Reading an antibody interface on a DUF1653 domain-containing protein

The surface this antibody Fv covers on its target, a DUF1653 domain-containing protein from Alphaproteobacteria, is a stretch of beta strands and adjoining loops. It mixes aromatic side chains with charged ones, mostly arginines and glutamates.

Target sequence: MGIEGRFLDRFHRLPNGYCLGRYQGRRWGVTKKAAKDERRFWLYAEELGGSDFVSLNLYRGSQGRFYLRPCEMAEAKVRRFVLGFHPEPHRIS

Starting antibody: VH: QVQLVQSGAEVKKPGASVKVSCKAFGYTFTKHLIHWVRQAPGQGLEWVGWIAPSNGKTNYAQKFQGRVTMTRDTSISTAYMELSRLRSDDTAVYYCARKSIDTSALDIWGQGTMVTVSS VL: DIQMTQSPSSVSASVGDRVTIACRASESIEIAVNWYQQRPGKAPQLLIYAADFLESGVPSRFSGSGSGTDFTLTINSLQPEDFATYYCQQLNSDPMTFGGGTKLEIK

Predicted structure:
């Protein structure tokens, strides 16, 4: 699976809505949204207890190809985040 | 309601400067870039530059470099564009527009400010 | 700089007609194109973003298509309020650039 496929797999495995997890040893809150048309996706993430954040849009074109649009930050930054973020399981209690 | 409201029309002589204001309402001013776009009478749209309200960073179109200064005052949610050494071919309507973080498009535009440069 | 070549520069059409406006980028911009409508004396308004996504509140008779260098805006069943000037715009890289515009006039 190529790097594009790994990115898409990790991105789509994220739960819709808000979740907590870890990235590079820090706690992060991540919100992922998907439109009903399954062609528009949005991710906003913020470092808890810090000031760092990640923001991106992901579009599926009419022929099925995906296009990544970082929000005012480097593409490498958003790719590293999605590939390196580990969601924490929900508590059962 | 989300809107951008600009200052009123200006008439200037060649060599003068003009400063146009753009006040934001109904959204978090620091989350969105403000772009400035101008339109000479009967002509198309021409990009002037953008400012990031969060930190004041700017990027100007090459033809305006050295003549344009974009600033903001986050306490009153207002962006400014100042154009110096005005010439008659600077006569245009100047628009501010918000770049949406959701769509990356200019989704909200001010009403425009006519700047007329005549001797 | 990325040049956006828009055609036609003007078109005359009747209410109910289907109109197609073309925009070509000087290099590939993937889907990084937006479309705006400008009515006389008014600011532009966003219609389409990222090539084919309809902005909220825009009538479904408007549609966009394309990727790479060739893009189109289509208006199905033209209405009286659609007579305006239309601009494509690339946001793939600074400087942000617009097409020259297409004036849509009532016949």
């Amino acid at each position: 699976m190529g790097i594009e496929g790994r990115f898409l797999d990790r991105f789509h495995r994220l739960p819709n809505g808000y979740c907590l997890g870890r990235y590079q040893g820090r706690r992060w809150g991540v919100t992922k949204k998907a439109a009903k048309d399954e062609r528009r996706f949005w991710l906003y993430a913020e470092e808890l207890g810090g000031s760092d954040f990640v923001s991106l849009n992901l579009y599926r074109g009419s022929q099925g190809r995906f296009y990544l649009r970082p929000c005012e930050m480097a593409e490498a930054k958003v790719r590293r985040f999605v590939l390196g973020f580990h969601p924490e399981p929900h508590r059962i209690s | 309601q989300v809107q951008l409201v600009q200052s009123g029309a200006e008439v200037k002589k060649p060599g003068a400067s003009v400063k146009v204001s753009c006040k934001a309402f109904g959204y978090t001013f620091t989350k969105h870039l403000i772009h400035w776009v101008r339109q000479a009478p009967g002509q198309g749209l021409e990009w002037v530059g953008w400012i990031a309200p969060s930190n004041g960073k700017t990027n100007y179109a090459q033809k305006f470099q050295g003549r344009v200064t974009m600033t903001r005052d986050t306490s009153i949610s207002t962006a400014y564009m100042e154009l110096s050494r005005l010439r008659s071919d600077d006569t245009a309507v100047y628009y501010c527009a918000r770049k949406s973080i959701d769509t990356s498009a200019l989704d909200i535009w001010g009403q425009g400010t006519m700047v007329t440069v005549s001797s | 700089d990325i040049q956006m070549t828009q055609s036609p520069s003007s078109v005359s059409a009747s209410v109910g007609d289907r109109v197609t406006i073309a925009c070509r980028a000087s290099e590939s911009i993937e889907i990084a194109v937006n479309w705006y409508q400008q009515r006389p004396g008014k600011a532009p308004q966003l219609l389409i973003y990222a090539a084919d996504f309809l902005e909220s509140g825009v009538p479904s008779r408007f549609s966009g298509s394309g990727s790479g260098t060739d893009f189109t805006l289509t208006i199905n069943s033209l209405q009286p309020e659609d007579f305006a000037t239309y601009y494509c715009q690339q946001l793939n890289s600074d400087p942000m650039t617009f097409g020259g515009g297409t004036k849509l006039e009532i016949k």

All structures and binding outcomes here are computed, and none is measured. Antibody residues carry the label VH or VL, unlabelled residues belong to the target, and numbering runs sequentially along each chain. Each design is compared with the parent sequence, meaning the best one so far.

1. VL Phe53Val replaces a CDR-L2 ring that rests against the target's Arg39, Arg40 and Tyr59. Is the effect on affinity enhancing, neutral or detrimental? Prediction: Detrimental. The variant cannot be placed reliably, and the parent sequence stays. Valine probably lacks the reach and flat face to cover two arginines and a tyrosine.

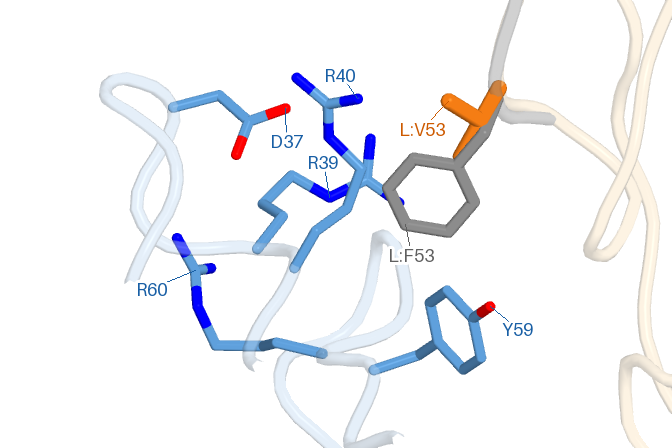
VL Phe53Val, overlaid on the parent's pose, with the old side chain gray, the new one orange and target residues including Arg39, Arg40 and Tyr59 blue. In every panel, a dashed line is a polar contact in that particular model; a bond that most other predictions lack is treated as absent in the text.

2. VL Ile31Ala trims a CDR-L1 side chain lying against the target's Tyr59 and Tyr67. Does it leave binding better or worse? Prediction: Worse. No trustworthy pose emerges, and the mutation is dropped. A lone methyl group likely leaves too little nonpolar surface against the two rings.

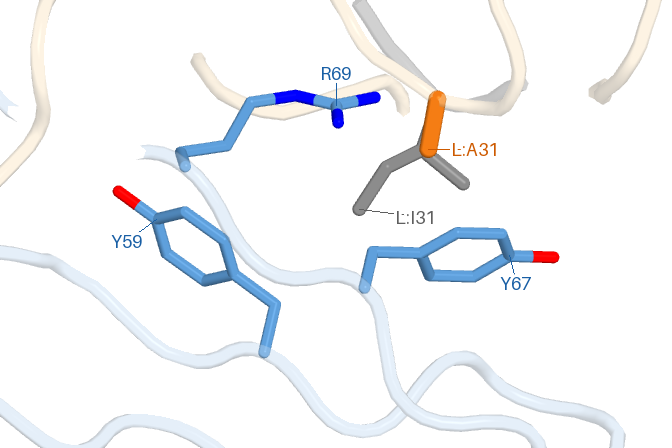
VL Ile31Ala beside target Tyr59, Tyr67 and Arg69.

3. VH Ser54Lys changes a CDR-H2 serine that has no consistent target contact. What is the effect on binding? Prediction: Positive. Lysine forms a salt bridge with Glu46 and lies against the target's Phe53. Its charged tip and long hydrocarbon stem seem well matched to an acid beside a ring. Elsewhere, VH Lys31 meets Tyr44 and VH His35 hydrogen-bonds to Glu72. This becomes the parent sequence.

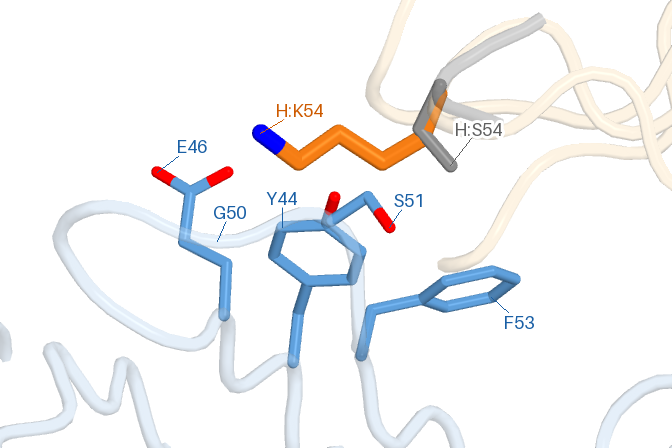
VH Ser54Lys near target Tyr44, Glu46 and Phe53, with the earlier binder overlaid on the new pose.

4. VL Glu30Trp replaces a CDR-L1 glutamate that forms salt bridges with Arg65 and Arg69 and touches Tyr67. Does this enhance affinity, reduce it or leave it alone? Prediction: Detrimental. The modelled placement is uncertain, and the parent sequence stands. Tryptophan may be too bulky here, and it offers the arginines no side-chain oxygen.

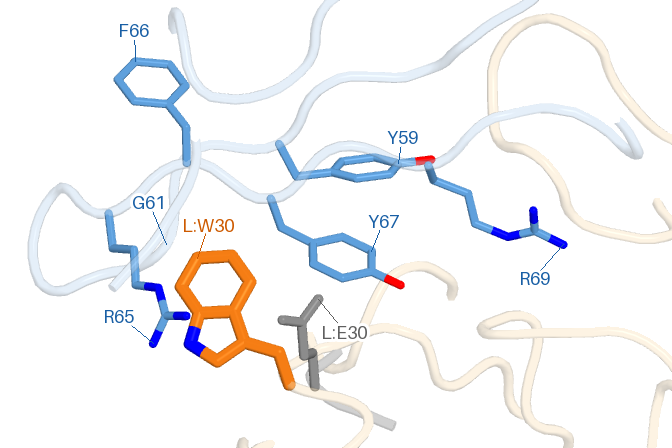
VL Glu30Trp among target Tyr59, Arg65, Tyr67 and Arg69.

5. VL Glu30Gln removes the charge from that same partner of Arg65, Tyr67 and Arg69. Is binding better or worse than with the parent sequence? Prediction: Neither; it looks about equal. Glutamine keeps the Tyr67 contact and hydrogen-bonds to Arg69, while VH Ser104 gains a hydrogen bond to Asn57. Lost charge alone therefore seems not to explain the tryptophan result. Glutamate is retained.

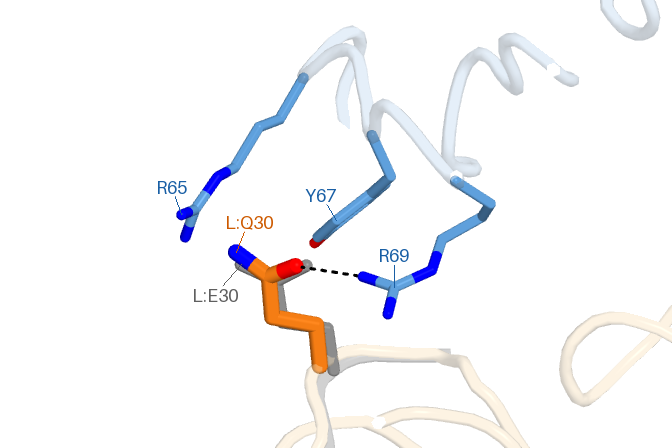
VL Glu30Gln with target Arg65, Tyr67 and Arg69.

6. VH Lys99Thr shortens a CDR-H3 residue that lies against Glu72 in a salt bridge. What is the effect on binding? Prediction: Neutral. Threonine touches Cys71 instead. At Glu72, VH Trp50 gains a hydrogen bond while VH His35 trades its own for packing, and VH Ser104 adds a backbone hydrogen bond with Asn57. These shifts may offset the missing salt bridge. Lysine stays.

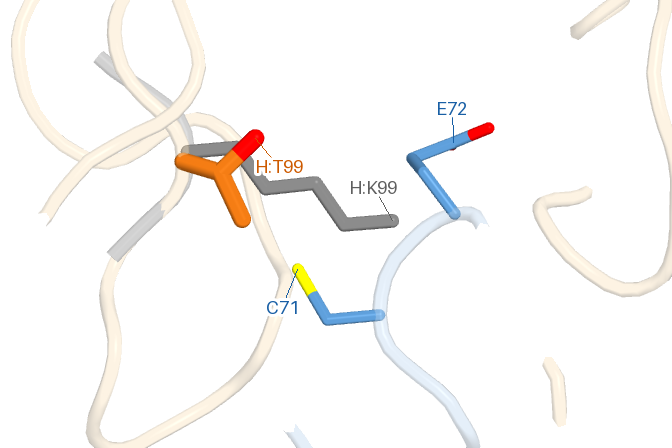
VH Lys99Thr beside target Cys71 and Glu72.

7. VL Tyr49Arg alters a framework tyrosine that hydrogen-bonds to Arg40 and packs against both Arg40 and Tyr59. Enhancing, neutral or detrimental for affinity? Prediction: Detrimental. Those contacts give way to a positive charge near Arg40, which probably repels it. Other contacts come and go, including a new salt bridge from VH Asp102 to Lys33, but apparently do not compensate. The mutation is dropped.

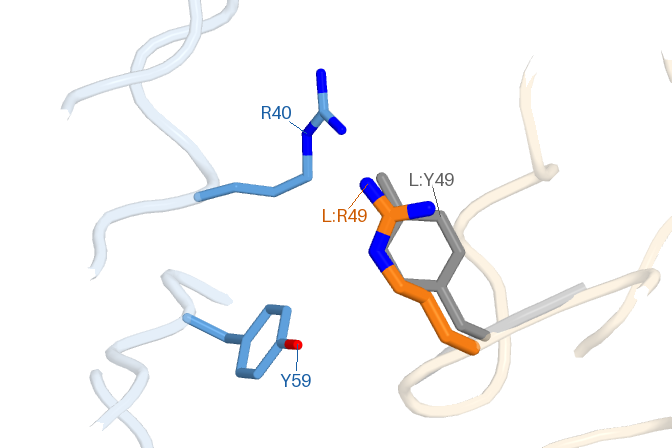
VL Tyr49Arg next to target Arg40 and Tyr59.

8. VL Asp52Glu lengthens a CDR-L2 acid that forms a salt bridge with Arg39. Does the antibody bind better or worse? Prediction: Better. The bridge persists, VH Ser104 hydrogen-bonds to Asn57, and VL Leu91 gains a backbone hydrogen bond with Arg69. The extra methylene may preserve the charge pair while letting other loops settle. Glutamate is carried forward.

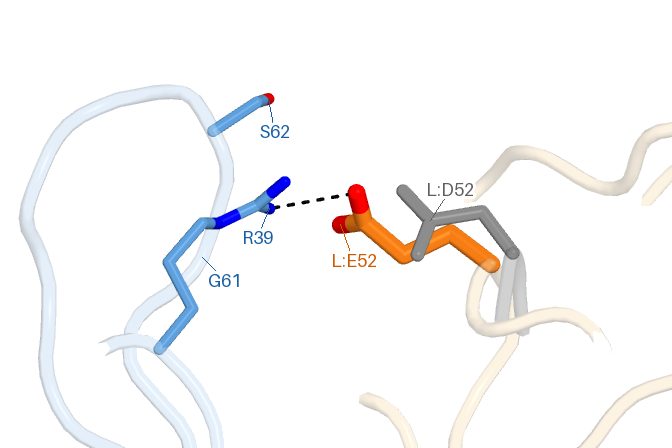
VL Asp52Glu with target Arg39, Gly61 and Ser62.

9. VH Lys54Arg exchanges the lysine that pairs with Glu46 and leans on the target's Phe53. How is binding affected? Prediction: Neutral. Arginine makes the same contacts, suggesting that either long, positive side chain serves. The parent sequence keeps lysine.

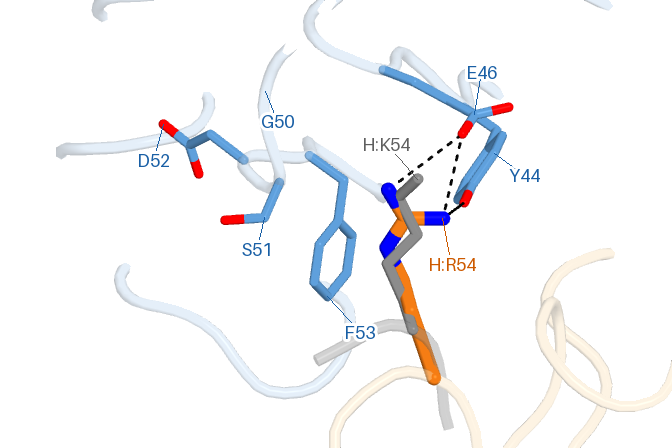
VH Lys54Arg near target Glu46, Ser51 and Phe53.

10. VH Ile101Leu reshapes a CDR-H3 residue that packs against Trp42 and Tyr44 and makes backbone hydrogen bonds with Trp42 and Asn57. Is this enhancing, neutral or detrimental? Prediction: Neutral. Leucine retains the Trp42 packing and the Asn57 bond, which may be what matters most here. The other contacts fade, as does the VH Ser104 bond to Asn57. Isoleucine stays.

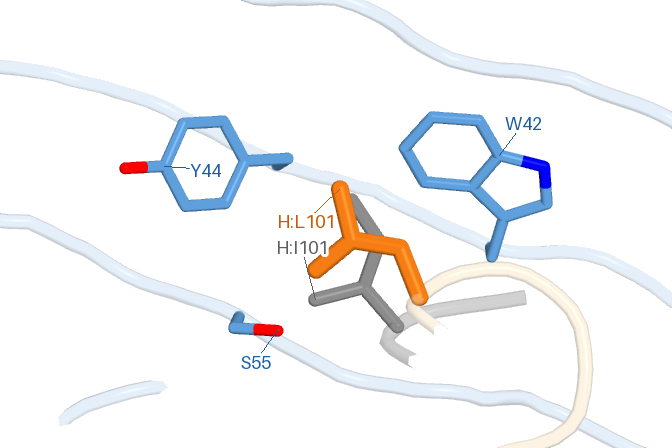
VH Ile101Leu beside target Trp42, Tyr44 and Ser55.

11. VL Ala32Phe enlarges a CDR-L1 alanine that only grazes Arg69. Does binding come out better or worse? Prediction: Better. The ring nestles against Tyr59, Tyr67, Leu68 and Arg69. It likely fills unused space along this aromatic patch, outweighing a lost hydrogen bond between VL Asn92 and Arg69. This is the new parent sequence.

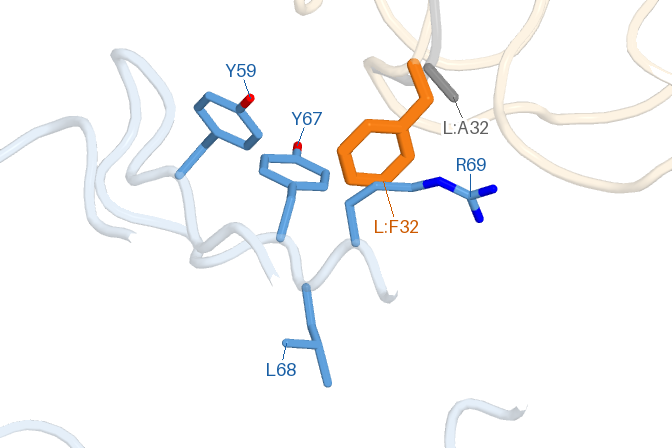
VL Ala32Phe with target Tyr59, Tyr67, Leu68 and Arg69.

12. VL Glu52Tyr puts a ring in place of the acid paired with Arg39. What does that do to binding? Prediction: Negative. Tyrosine merely brushes Arg39, Gly61 and Ser62, and VH Lys31 loses contact with Tyr44. The salt bridge appears to be given up for very little packing, so glutamate remains.

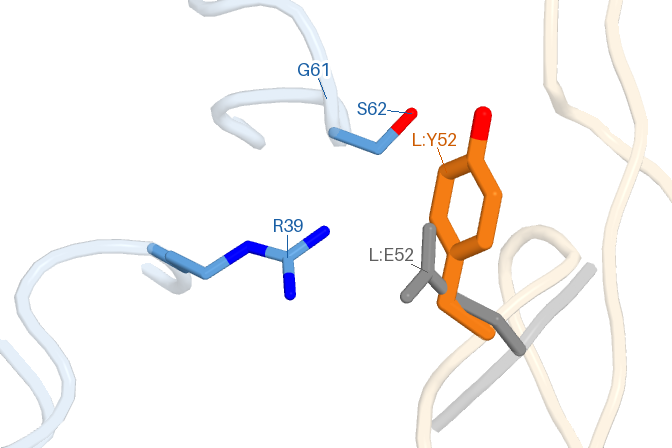
VL Glu52Tyr near target Arg39, Gly61 and Ser62.

13. VL Ser93Arg changes a CDR-L3 serine in marginal contact with Arg69. Would you class it as enhancing, neutral or detrimental? Prediction: Neutral. The new arginine finds no lasting partner and may simply face solvent. It is not carried forward.

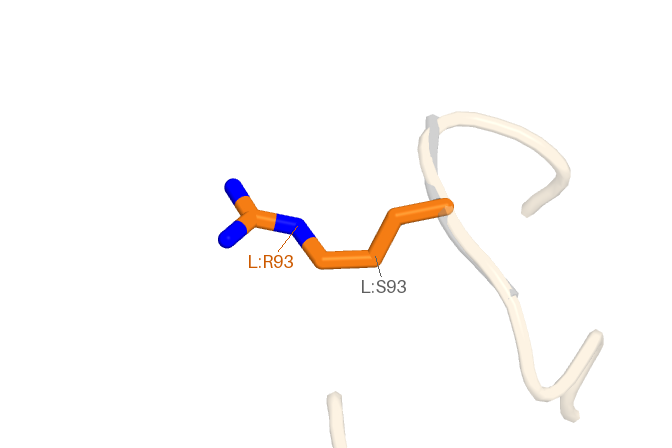
VL Ser93Arg, with no target residue close enough to be drawn.

14. VH Trp50Tyr shrinks a CDR-H2 aromatic that sits against Glu72. Better or worse for binding? Prediction: Neither; the two look about equal. Tyrosine covers Glu72 too, so the smaller ring seems sufficient. VL Asp94 no longer lies near the like-charged Glu72, without evident net benefit. Tryptophan stays.

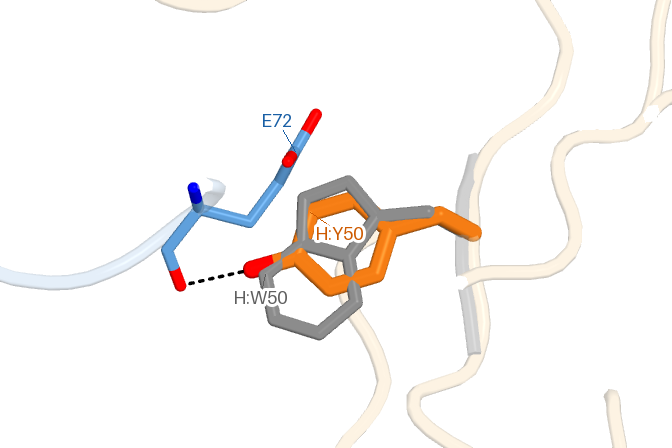
VH Trp50Tyr beside target Glu72.

15. VH Asp102Glu extends a CDR-H3 acid that rests on Trp42. What is the effect on binding? Prediction: Positive. Glutamate keeps that contact and makes a backbone hydrogen bond with Asn57, one present in the starting design but absent from the parent. VH Lys54 also packs against Glu46. The longer side chain may let the loop sit more comfortably on the strands. It joins the parent sequence.

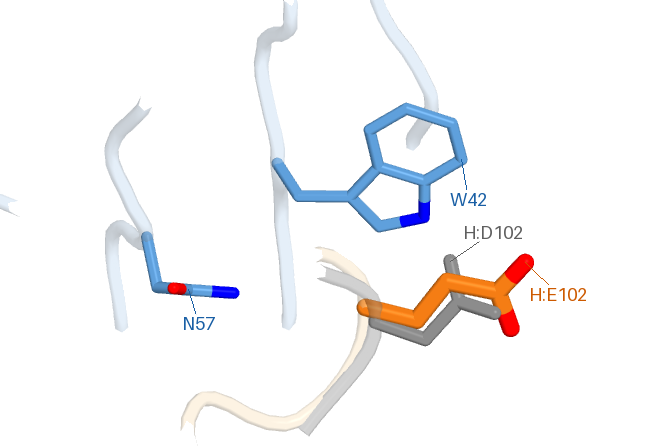
VH Asp102Glu with target Trp42 and Asn57.

16. VH Asn55Asp adds a charge to a CDR-H2 residue that skims the target's Ser51 and Phe53. Is the effect on affinity enhancing, neutral or detrimental? Prediction: Neutral. Aspartate settles against that phenylalanine, while VH Lys54 loses its packing against Glu46, possibly an even trade. The parent sequence is unchanged.

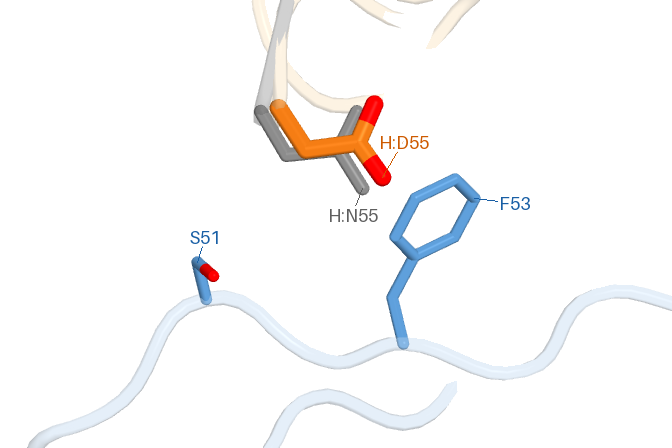
VH Asn55Asp near target Ser51 and Phe53.

The best overall is design 15, which combines VH Ser54Lys/Asp102Glu with VL Ala32Phe/Asp52Glu. It is predicted to bind far better than the starting antibody, and its interface is modelled with confidence.

Final sequence: VH: QVQLVQSGAEVKKPGASVKVSCKAFGYTFTKHLIHWVRQAPGQGLEWVGWIAPKNGKTNYAQKFQGRVTMTRDTSISTAYMELSRLRSDDTAVYYCARKSIETSALDIWGQGTMVTVSS VL: DIQMTQSPSSVSASVGDRVTIACRASESIEIFVNWYQQRPGKAPQLLIYAAEFLESGVPSRFSGSGSGTDFTLTINSLQPEDFATYYCQQLNSDPMTFGGGTKLEIK

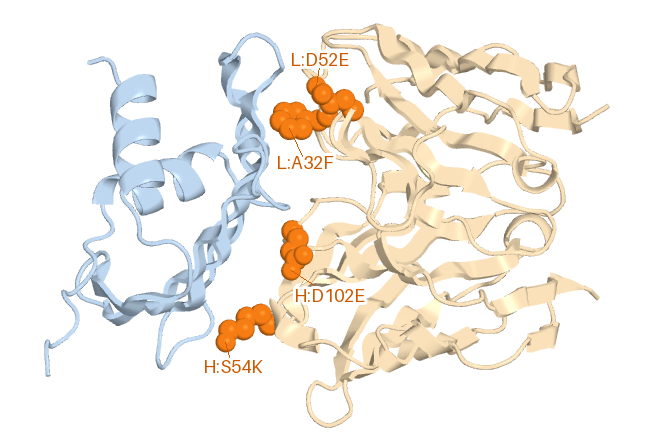
The whole final complex, with the target pale blue, the antibody pale orange and side chains that differ from the start as orange spheres.

So what does this target want from a binder? Around its Tyr59 and Tyr67, the predictions favor substantial nonpolar and aromatic side chains: VL Ile31, VL Phe32, VL Tyr49 and VL Phe53. They also favor long side chains of complementary charge at two sites, with glutamate at VL 52 for Arg39 and lysine or arginine at VH 54 for Glu46. Over Trp42 and Asn57, they favor isoleucine or leucine at VH 101 and glutamate at VH 102, combining packing with backbone hydrogen bonds.

Not every salt bridge appears essential, since VL 30 accepts glutamine and VH 99 accepts threonine. The mutations tried at VH 50, VH 55 and VL 93 also make little predicted difference. What the predictions disfavor is shrinking VL Ile31 or VL Phe53, putting a bulky ring in place of the acid at VL 30 or VL 52, and placing a positive charge at VL 49, beside the target's Arg40.